Student: The target is a SHOCT domain-containing protein from the Terrabacteria group: MKISGPQDREPTAQELQELEKLKAIIERTIADGKLTKAEFTRIKNVIRADNKVTFEEMRLVTTLIYEKIEIGELVWVWD

The starting antibody Fv, numbered sequentially along each chain, is: VH: QVQLVETGGGLVQPGGSLRLSCEASEIPSRLYVMTWVRQAPGKGLEWVSLINYDGTSYLSDSLKGRFTVSRDNSKNTMNLEMNSLRAGDTAVYYCARIPILMFGGMDVWGQGTTVTVSS VL: AIQLTQSPSSLSASVGDRVTITCQATHDTEDSVNWYQQKPGKAPKLLIYDDTNLHTGVPSRFSGSGFGTTFTFTISSLQPEDIATYFCHQSYGSSLIFGPGTKVEIK

In silico complex, binder last:
């Protein structure tokens, strides 16, 4: 997943709305403490919907998914 | 840079057993899945098995019942137990790792270990 | 069960030529396609993952595209060091499936 670079400017109202939507999707998806390959693919596709990945979207993936898997709070399921 | 090294290949008779090991140079991470892929002489790549960090494993349908994959995170190893070997199992066996962010992409491969099943 | 096919099975091209390899799946699995290069006597090397992403250190002349059941791998300008066999690869459920490979040679 490519990042377009760090963004220090304030997000637009639409960007904040999309981030809230992405956060809700991720939280709902990981609620049972597991994340499947198919579920992660769907999250990826939401992020890519406009052909760009913002720094804030990557921060959500990093904090809600990557870091939790790394420490064992979220379990990756191949299947 | 992480490195993977396979050992345990050799010559074995049909019906025999062999145990392959894959040792990684870095501590295991929950962010990677480990996999075995084989290649018969002059042929393409064939997936054998994979194993999650927690030890949950998956095998190719044609190899279930004969092969078993396991891992020992304290030794940073993955193993492939091969039983009831036959000529069709002759191949170079590679271990590889799959970062979860790469959706199946095998970003690091070992150099392979050769298994020959011949009488 | 899913199968991957590749076309062509082999090709011969001149240095500087554009080379295109097609990978076709029998079903849309919604999973990503990855591409590997394998030189004689060596382990495979990941070039492209998740359909279009260049793996670290891979030259920009390599690219991937596609969706659904048809995926394309391209070398924009073939170099002598690109002599290899190229494999596509995809998931299907808990299984991983490779295409049969495409051998690329220089004329």
């Amino acid at each position: 997943m490519k990042i377009s670079g760090p963004q220090d400017r304030e997000p637009t109202a639409q960007e904040l709305q999309e981030l809230e939507k992405l956060k809700a999707i991720i939280e709902r998806t990981i609620a049972d403490g597991k994340l499947t390959k198919a579920e992660f693919t769907r999250i990826k596709n939401v992020i890519r919907a406009d052909n760009k990945v913002t720094f804030e979207e990557m921060r959500l993936v990093t904090t809600l998914i990557y870091e939790k898997i790394e420490i064992g709070e979220l379990v990756w399921v191949w299947d | 840079q992480v490195q993977l090294v396979e050992t345990g290949g050799g010559l074995v008779q049909p019906g025999g057993s062999l145990r392959l090991s894959c040792e990684a140079s870095e501590i295991p991470s929950r962010l990677y899945v480990m996999t075995w892929v084989r290649q018969a002489p002059g042929k393409g790549l064939e997936w054998v098995s994979l194993i999650n960090y927690d030890g949950t494993s998956y095998l190719s349908d044609s190899l279930k019942g004969r092969f078993t994959v396991s891992r020992d995170n304290s030794k940073n190893t993955m193993n492939l137990e091969m039983n009831s070997l036959r000529a069709g199992d002759t191949a170079v066996y590679y271990c590889a790792r799959i970062p979860i962010l790469m959706f199946g992409g095998m970003d690091v491969w070992g150099q392979g270990t050769t298994v020959t099943v011949s009488s | 069960a899913i199968q991957l096919t590749q076309s062509p099975s082999s090709l011969s091209a001149s240095v500087g030529d554009r080379v295109t390899i097609t990978c076709q799946a029998t079903h849309d699995t919604e999973d990503s396609v990855n591409w590997y290069q394998q030189k004689p006597g060596k382990a495979p090397k990941l070039l492209i993952y998740d359909d279009t992403n260049l793996h670290t250190g891979v030259p920009s002349r390599f690219s991937g595209s596609g969706f659904g059941t048809t995926f394309t791998f391209t070398i924009s300008s073939l170099q002598p060091e690109d002599i290899a066999t190229y494999f596509c690869h995809q998931s299907y459920g808990s299984s991983l499936i490779f295409g049969p490979g495409t051998k690329v040679e220089i004329k």

Tutor: All structures and binding effects discussed here are predicted rather than measured.

Student: Using H: and L: for the heavy and light chains, and no prefix for the target, what does L:E30L do? The glutamate has no stable target contact.

Tutor: The mutant ranks lower. Leucine only grazes T41, although H:V33 gains contact with W78. It probably leaves hydrophobic surface exposed.

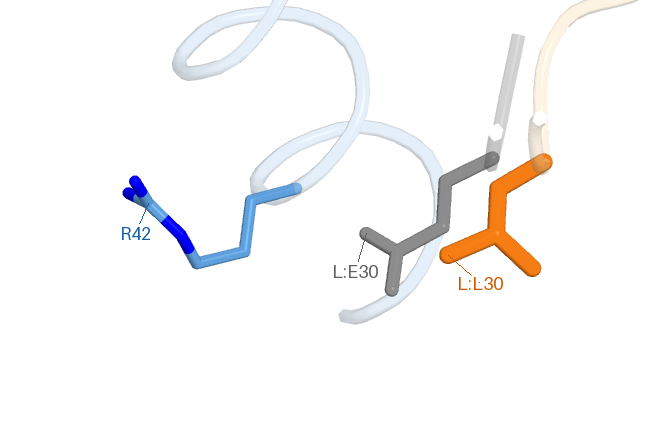
L:E30L is shown near R42, with the old side chain gray, the new one orange and the target blue. Dashes in these pictures mark polar contacts in a single prediction; the text goes by what most predictions agree on, which may be fewer bonds.

Student: What about L:S91Y? That serine hydrogen-bonds to K37.

Tutor: The ranking is essentially unchanged, so serine stays. Tyrosine rests against W78, while L:L96 loses that contact and L:D31 loses its salt bridge to K37. New packing may offset the lost polar interactions.

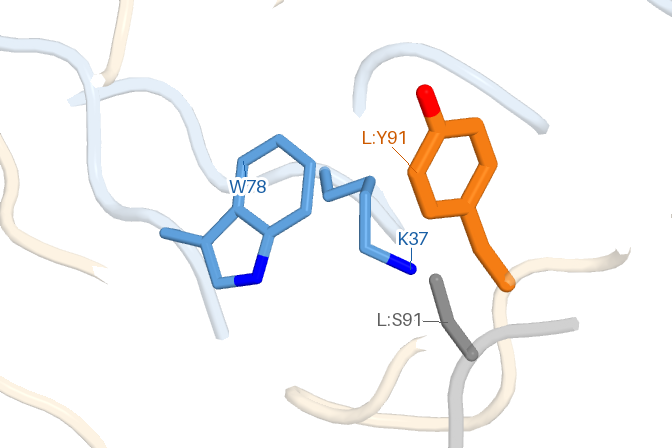
L:S91Y is shown with K37 and W78.

Student: H:L31 lies against Y66, I69 and E70. How does H:L31K fare?

Tutor: The calculation disfavors it. Lysine keeps only E70, and H:R30 loses its hydrogen bond to that residue's backbone. This helical patch seems to suit a hydrophobic side chain despite the nearby acid.

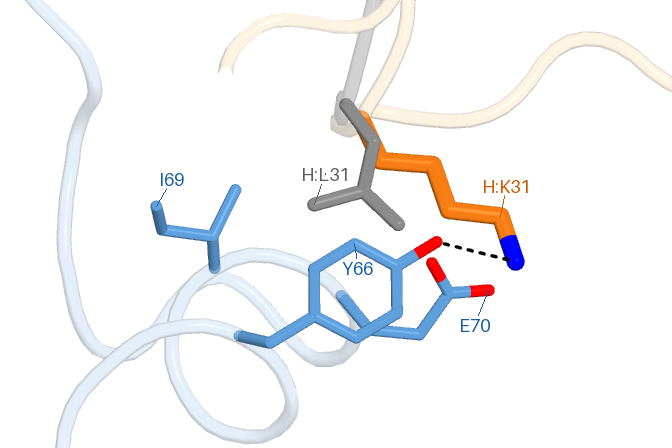
H:L31K appears with Y66, I69 and E70.

Student: And H:Y58H, where the CDR-H2 tyrosine contacts W78 and D79?

Tutor: It ranks higher and becomes the parent sequence. Histidine keeps D79 and hydrogen-bonds to the W78 backbone. H:N52 also bonds to that backbone and settles against V77 and W78. The smaller, polar ring may let the loop fit the target's tail more closely.

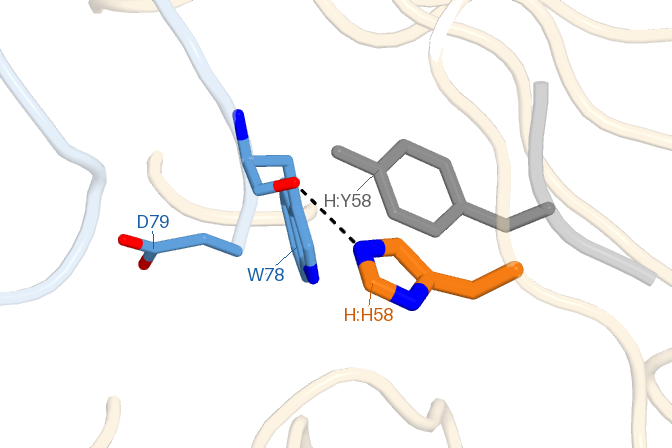
H:Y58H is shown with W78 and D79.

Student: In CDR-H3, H:F103 leans on F40 and K44. What happens with H:F103L?

Tutor: This mutant ranks lower than the parent sequence. Leucine keeps both partners and H:I100 gains I69, so the contacts don't explain the drop. Perhaps an aromatic ring covers this surface better.

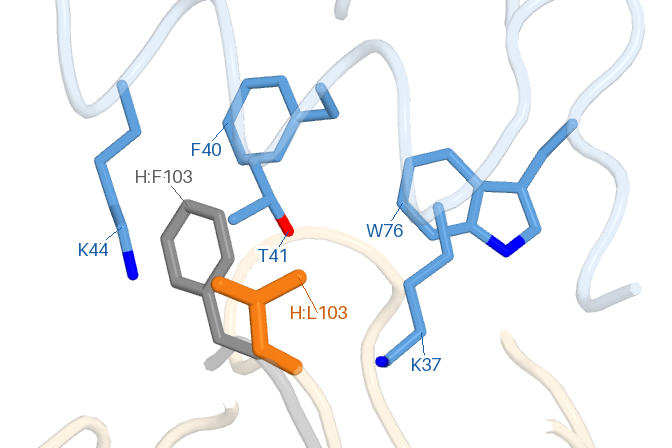
H:F103L appears among K37, F40, T41, K44 and W76.

Student: H:D54 only brushes V75 and V77. What does H:D54Y do?

Tutor: It is disfavored. Tyrosine meets V75, but H:N52 loses its contacts with V77 and W78, including the backbone hydrogen bond. That loss probably outweighs the new packing.

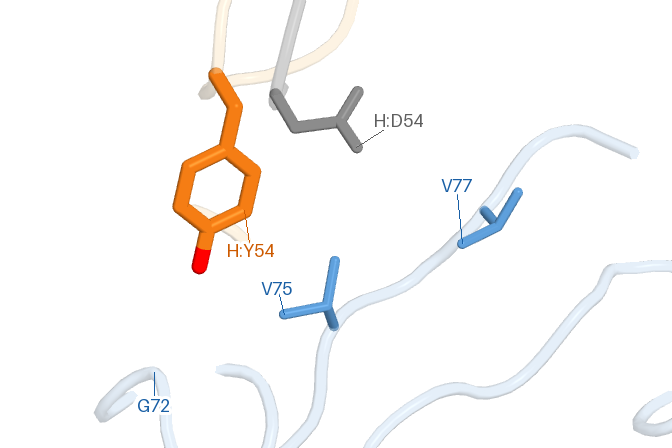
H:D54Y is shown with G72, V75 and V77.

Student: How about L:D50F? This CDR-L2 aspartate forms salt bridges with K44 and R48.

Tutor: It ranks far lower. Phenylalanine touches both residues but cannot pair with their charges, and the hydrogen bond from L:S32 to K44 disappears too. This basic helix face apparently needs an acidic partner.

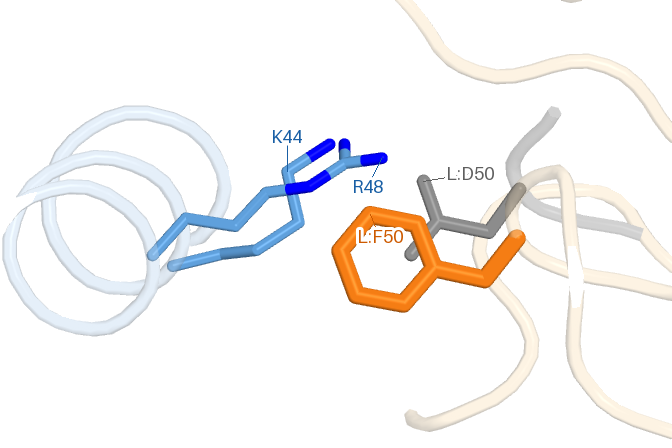
L:D50F appears with K44 and R48.

Student: L:D31 forms a salt bridge with K37. What follows from L:D31V?

Tutor: The calculation disfavors the mutation. Valine finds no lasting contact, and H:N52 lets go of V77 and W78. Losing the charge pair is the likeliest cause, though the heavy-chain change may contribute.

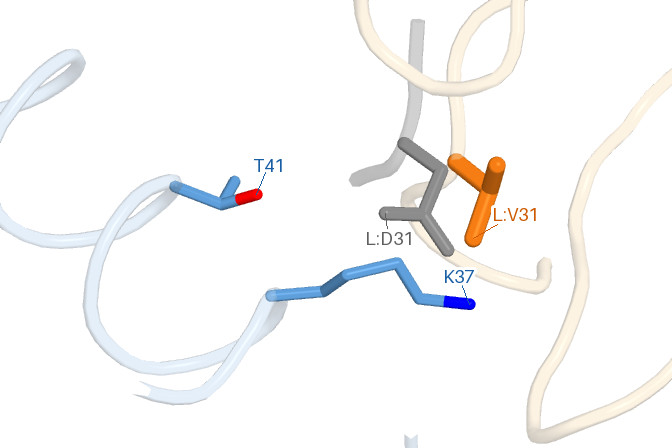
L:D31V is shown with K37 and T41.

Student: And H:N52F? The asparagine contacts V77 and W78 and hydrogen-bonds to the W78 backbone.

Tutor: That mutant ranks far lower. Its complex cannot be placed reliably, so the new contacts are unknown. A phenyl ring cannot supply the hydrogen bond and may be too bulky here.

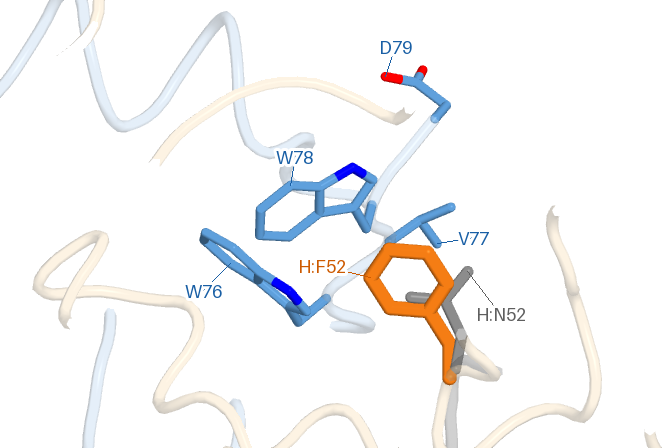
H:N52F is overlaid on the parent sequence's pose, with W76, V77, W78 and D79.

Student: H:I100, in CDR-H3, touches W76 in the parent sequence. Does H:I100L change anything?

Tutor: It is favored, and joins H:Y58H in the parent sequence. Leucine keeps W76 and also reaches F40, Y66 and I69. The two side chains are the same size, so moving the branch farther from the backbone likely improves the fit to this hydrophobic cluster.

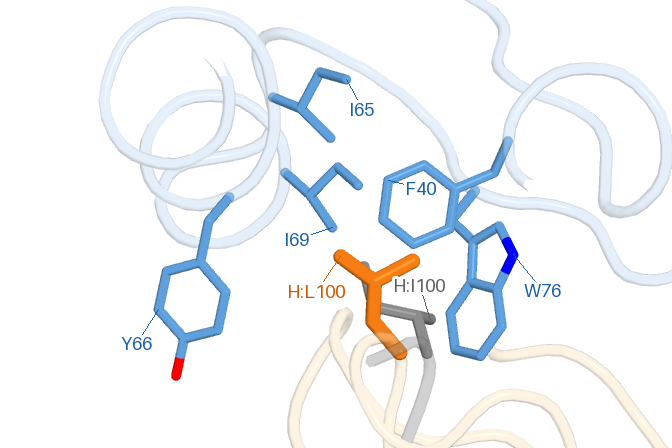
H:I100L appears among F40, I65, Y66, I69 and W76.

Student: Returning to H:D54 and its glancing contacts with V75 and V77, what about H:D54I?

Tutor: It ranks far lower. Isoleucine sits against V75, while H:N52 trades its hold on V77 and W78 for a hydrogen bond to the W76 backbone. Added packing on W78 from H:H58 and H:I98 apparently cannot compensate.

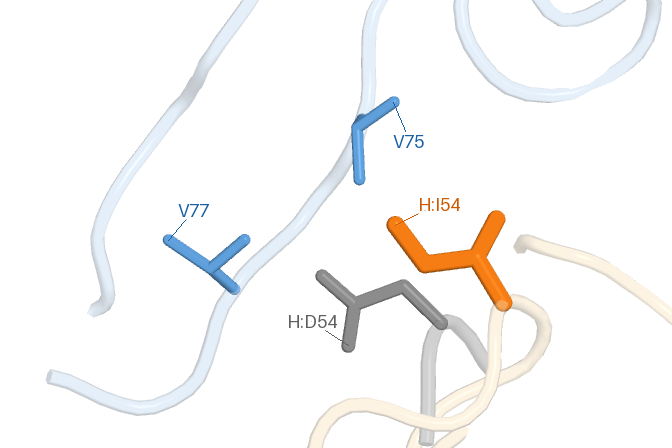
H:D54I is shown with V75 and V77.

Student: What does L:D31E do at the aspartate paired with K37?

Tutor: It ranks about level with the parent sequence, which keeps aspartate. Glutamate makes the same salt bridge. Taken with the valine mutant, this suggests that charge matters more here than length.

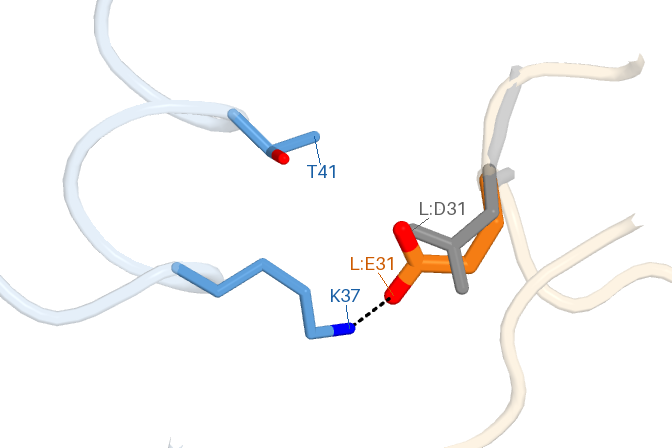
L:D31E appears with K37 and T41.

Student: H:R30, in CDR-H1, contacts I69 and G72 and hydrogen-bonds to the E70 backbone. How does H:R30Y compare?

Tutor: The calculation strongly disfavors it. Tyrosine keeps I69 and the hydrogen bond, but exchanges G72 for packing against E70. Elsewhere, H:L100 loses I69, H:H58 loses D79 and L:S91 loses its bond to K37, while new contacts include a salt bridge from H:D54 to K34. The interface may shift, but these mixed changes don't clearly explain so large a drop.

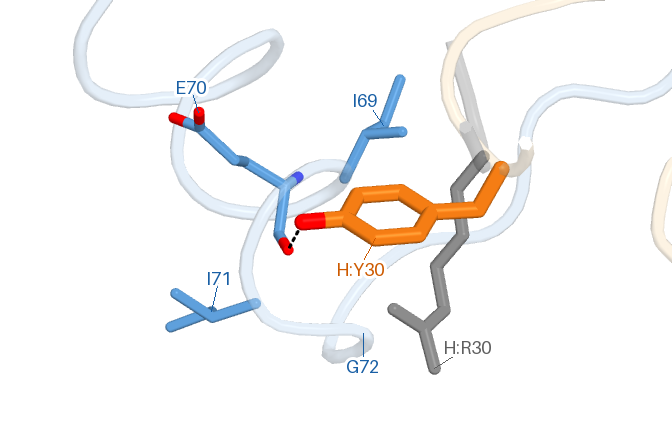
H:R30Y is shown with I69, E70, I71 and G72.

Student: And L:S91T? The serine now touches W78 besides hydrogen-bonding to K37.

Tutor: It is neither favored nor disfavored, and serine is retained. Threonine contacts both residues without the hydrogen bond, and H:I98 gains W78. As with tyrosine, packing seems able to substitute for that bond.

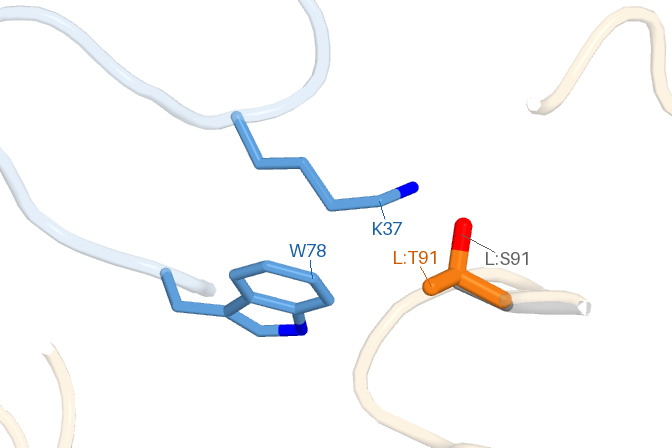
L:S91T appears with K37 and W78.

Student: What about H:D54L, at the aspartate that skims V75 and V77?

Tutor: It ranks far lower. Leucine contacts V75, and H:N52 again loses V77 and W78. Tyrosine, isoleucine and leucine all share that loss, suggesting that aspartate helps position CDR-H2 despite hardly touching the target.

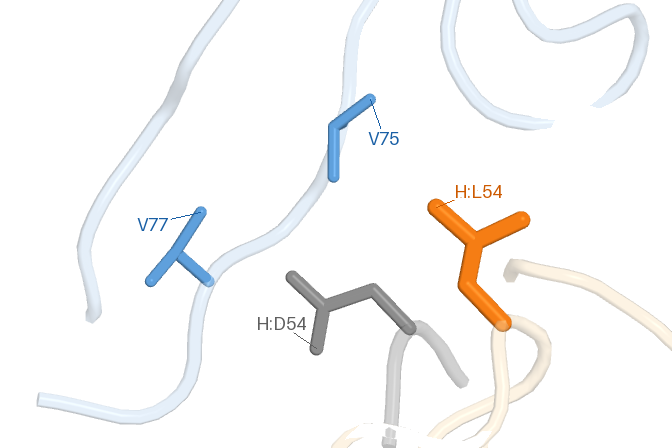
H:D54L is shown with V75 and V77.

Student: Which design is best overall?

Tutor: The one carrying H:Y58H/H:I100L ranks far higher than the start, with a confidently predicted interface: VH: QVQLVETGGGLVQPGGSLRLSCEASEIPSRLYVMTWVRQAPGKGLEWVSLINYDGTSHLSDSLKGRFTVSRDNSKNTMNLEMNSLRAGDTAVYYCARIPLLMFGGMDVWGQGTTVTVSS VL: AIQLTQSPSSLSASVGDRVTITCQATHDTEDSVNWYQQKPGKAPKLLIYDDTNLHTGVPSRFSGSGFGTTFTFTISSLQPEDIATYFCHQSYGSSLIFGPGTKVEIK

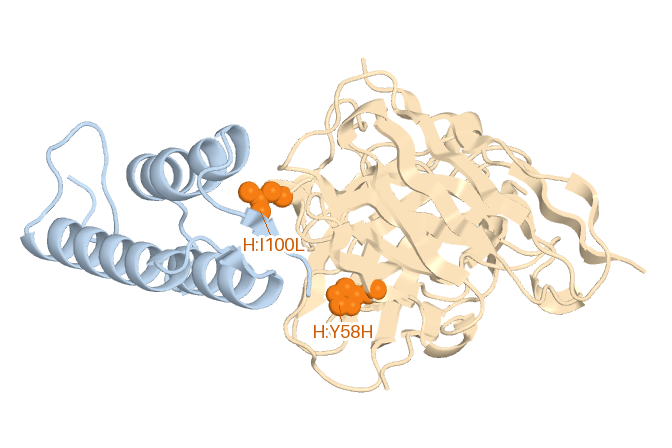
The final complex shows the target in pale blue and the binder in pale orange, with H:Y58H/H:I100L as orange spheres.

Student: So what does this target want from a binder?

Tutor: The predictions favor hydrophobic side chains over F40, Y66, I69 and W76, supplied by H:L31, H:L100, H:L101 and the aromatic H:F103. They favor compact hydrogen-bonding residues, H:N52 and H:H58, along the W78 backbone, and acids facing the basic helix: L:D50 for K44 and R48, and L:D31 or a glutamate for K37. H:R30 is best kept, whereas L:S91 tolerates threonine or tyrosine.

They disfavor replacing those acids with hydrophobic residues, putting lysine at H:L31 or a bulky ring at H:N52, and adding hydrophobic bulk at H:D54 or L:E30, where there is little target contact to begin with.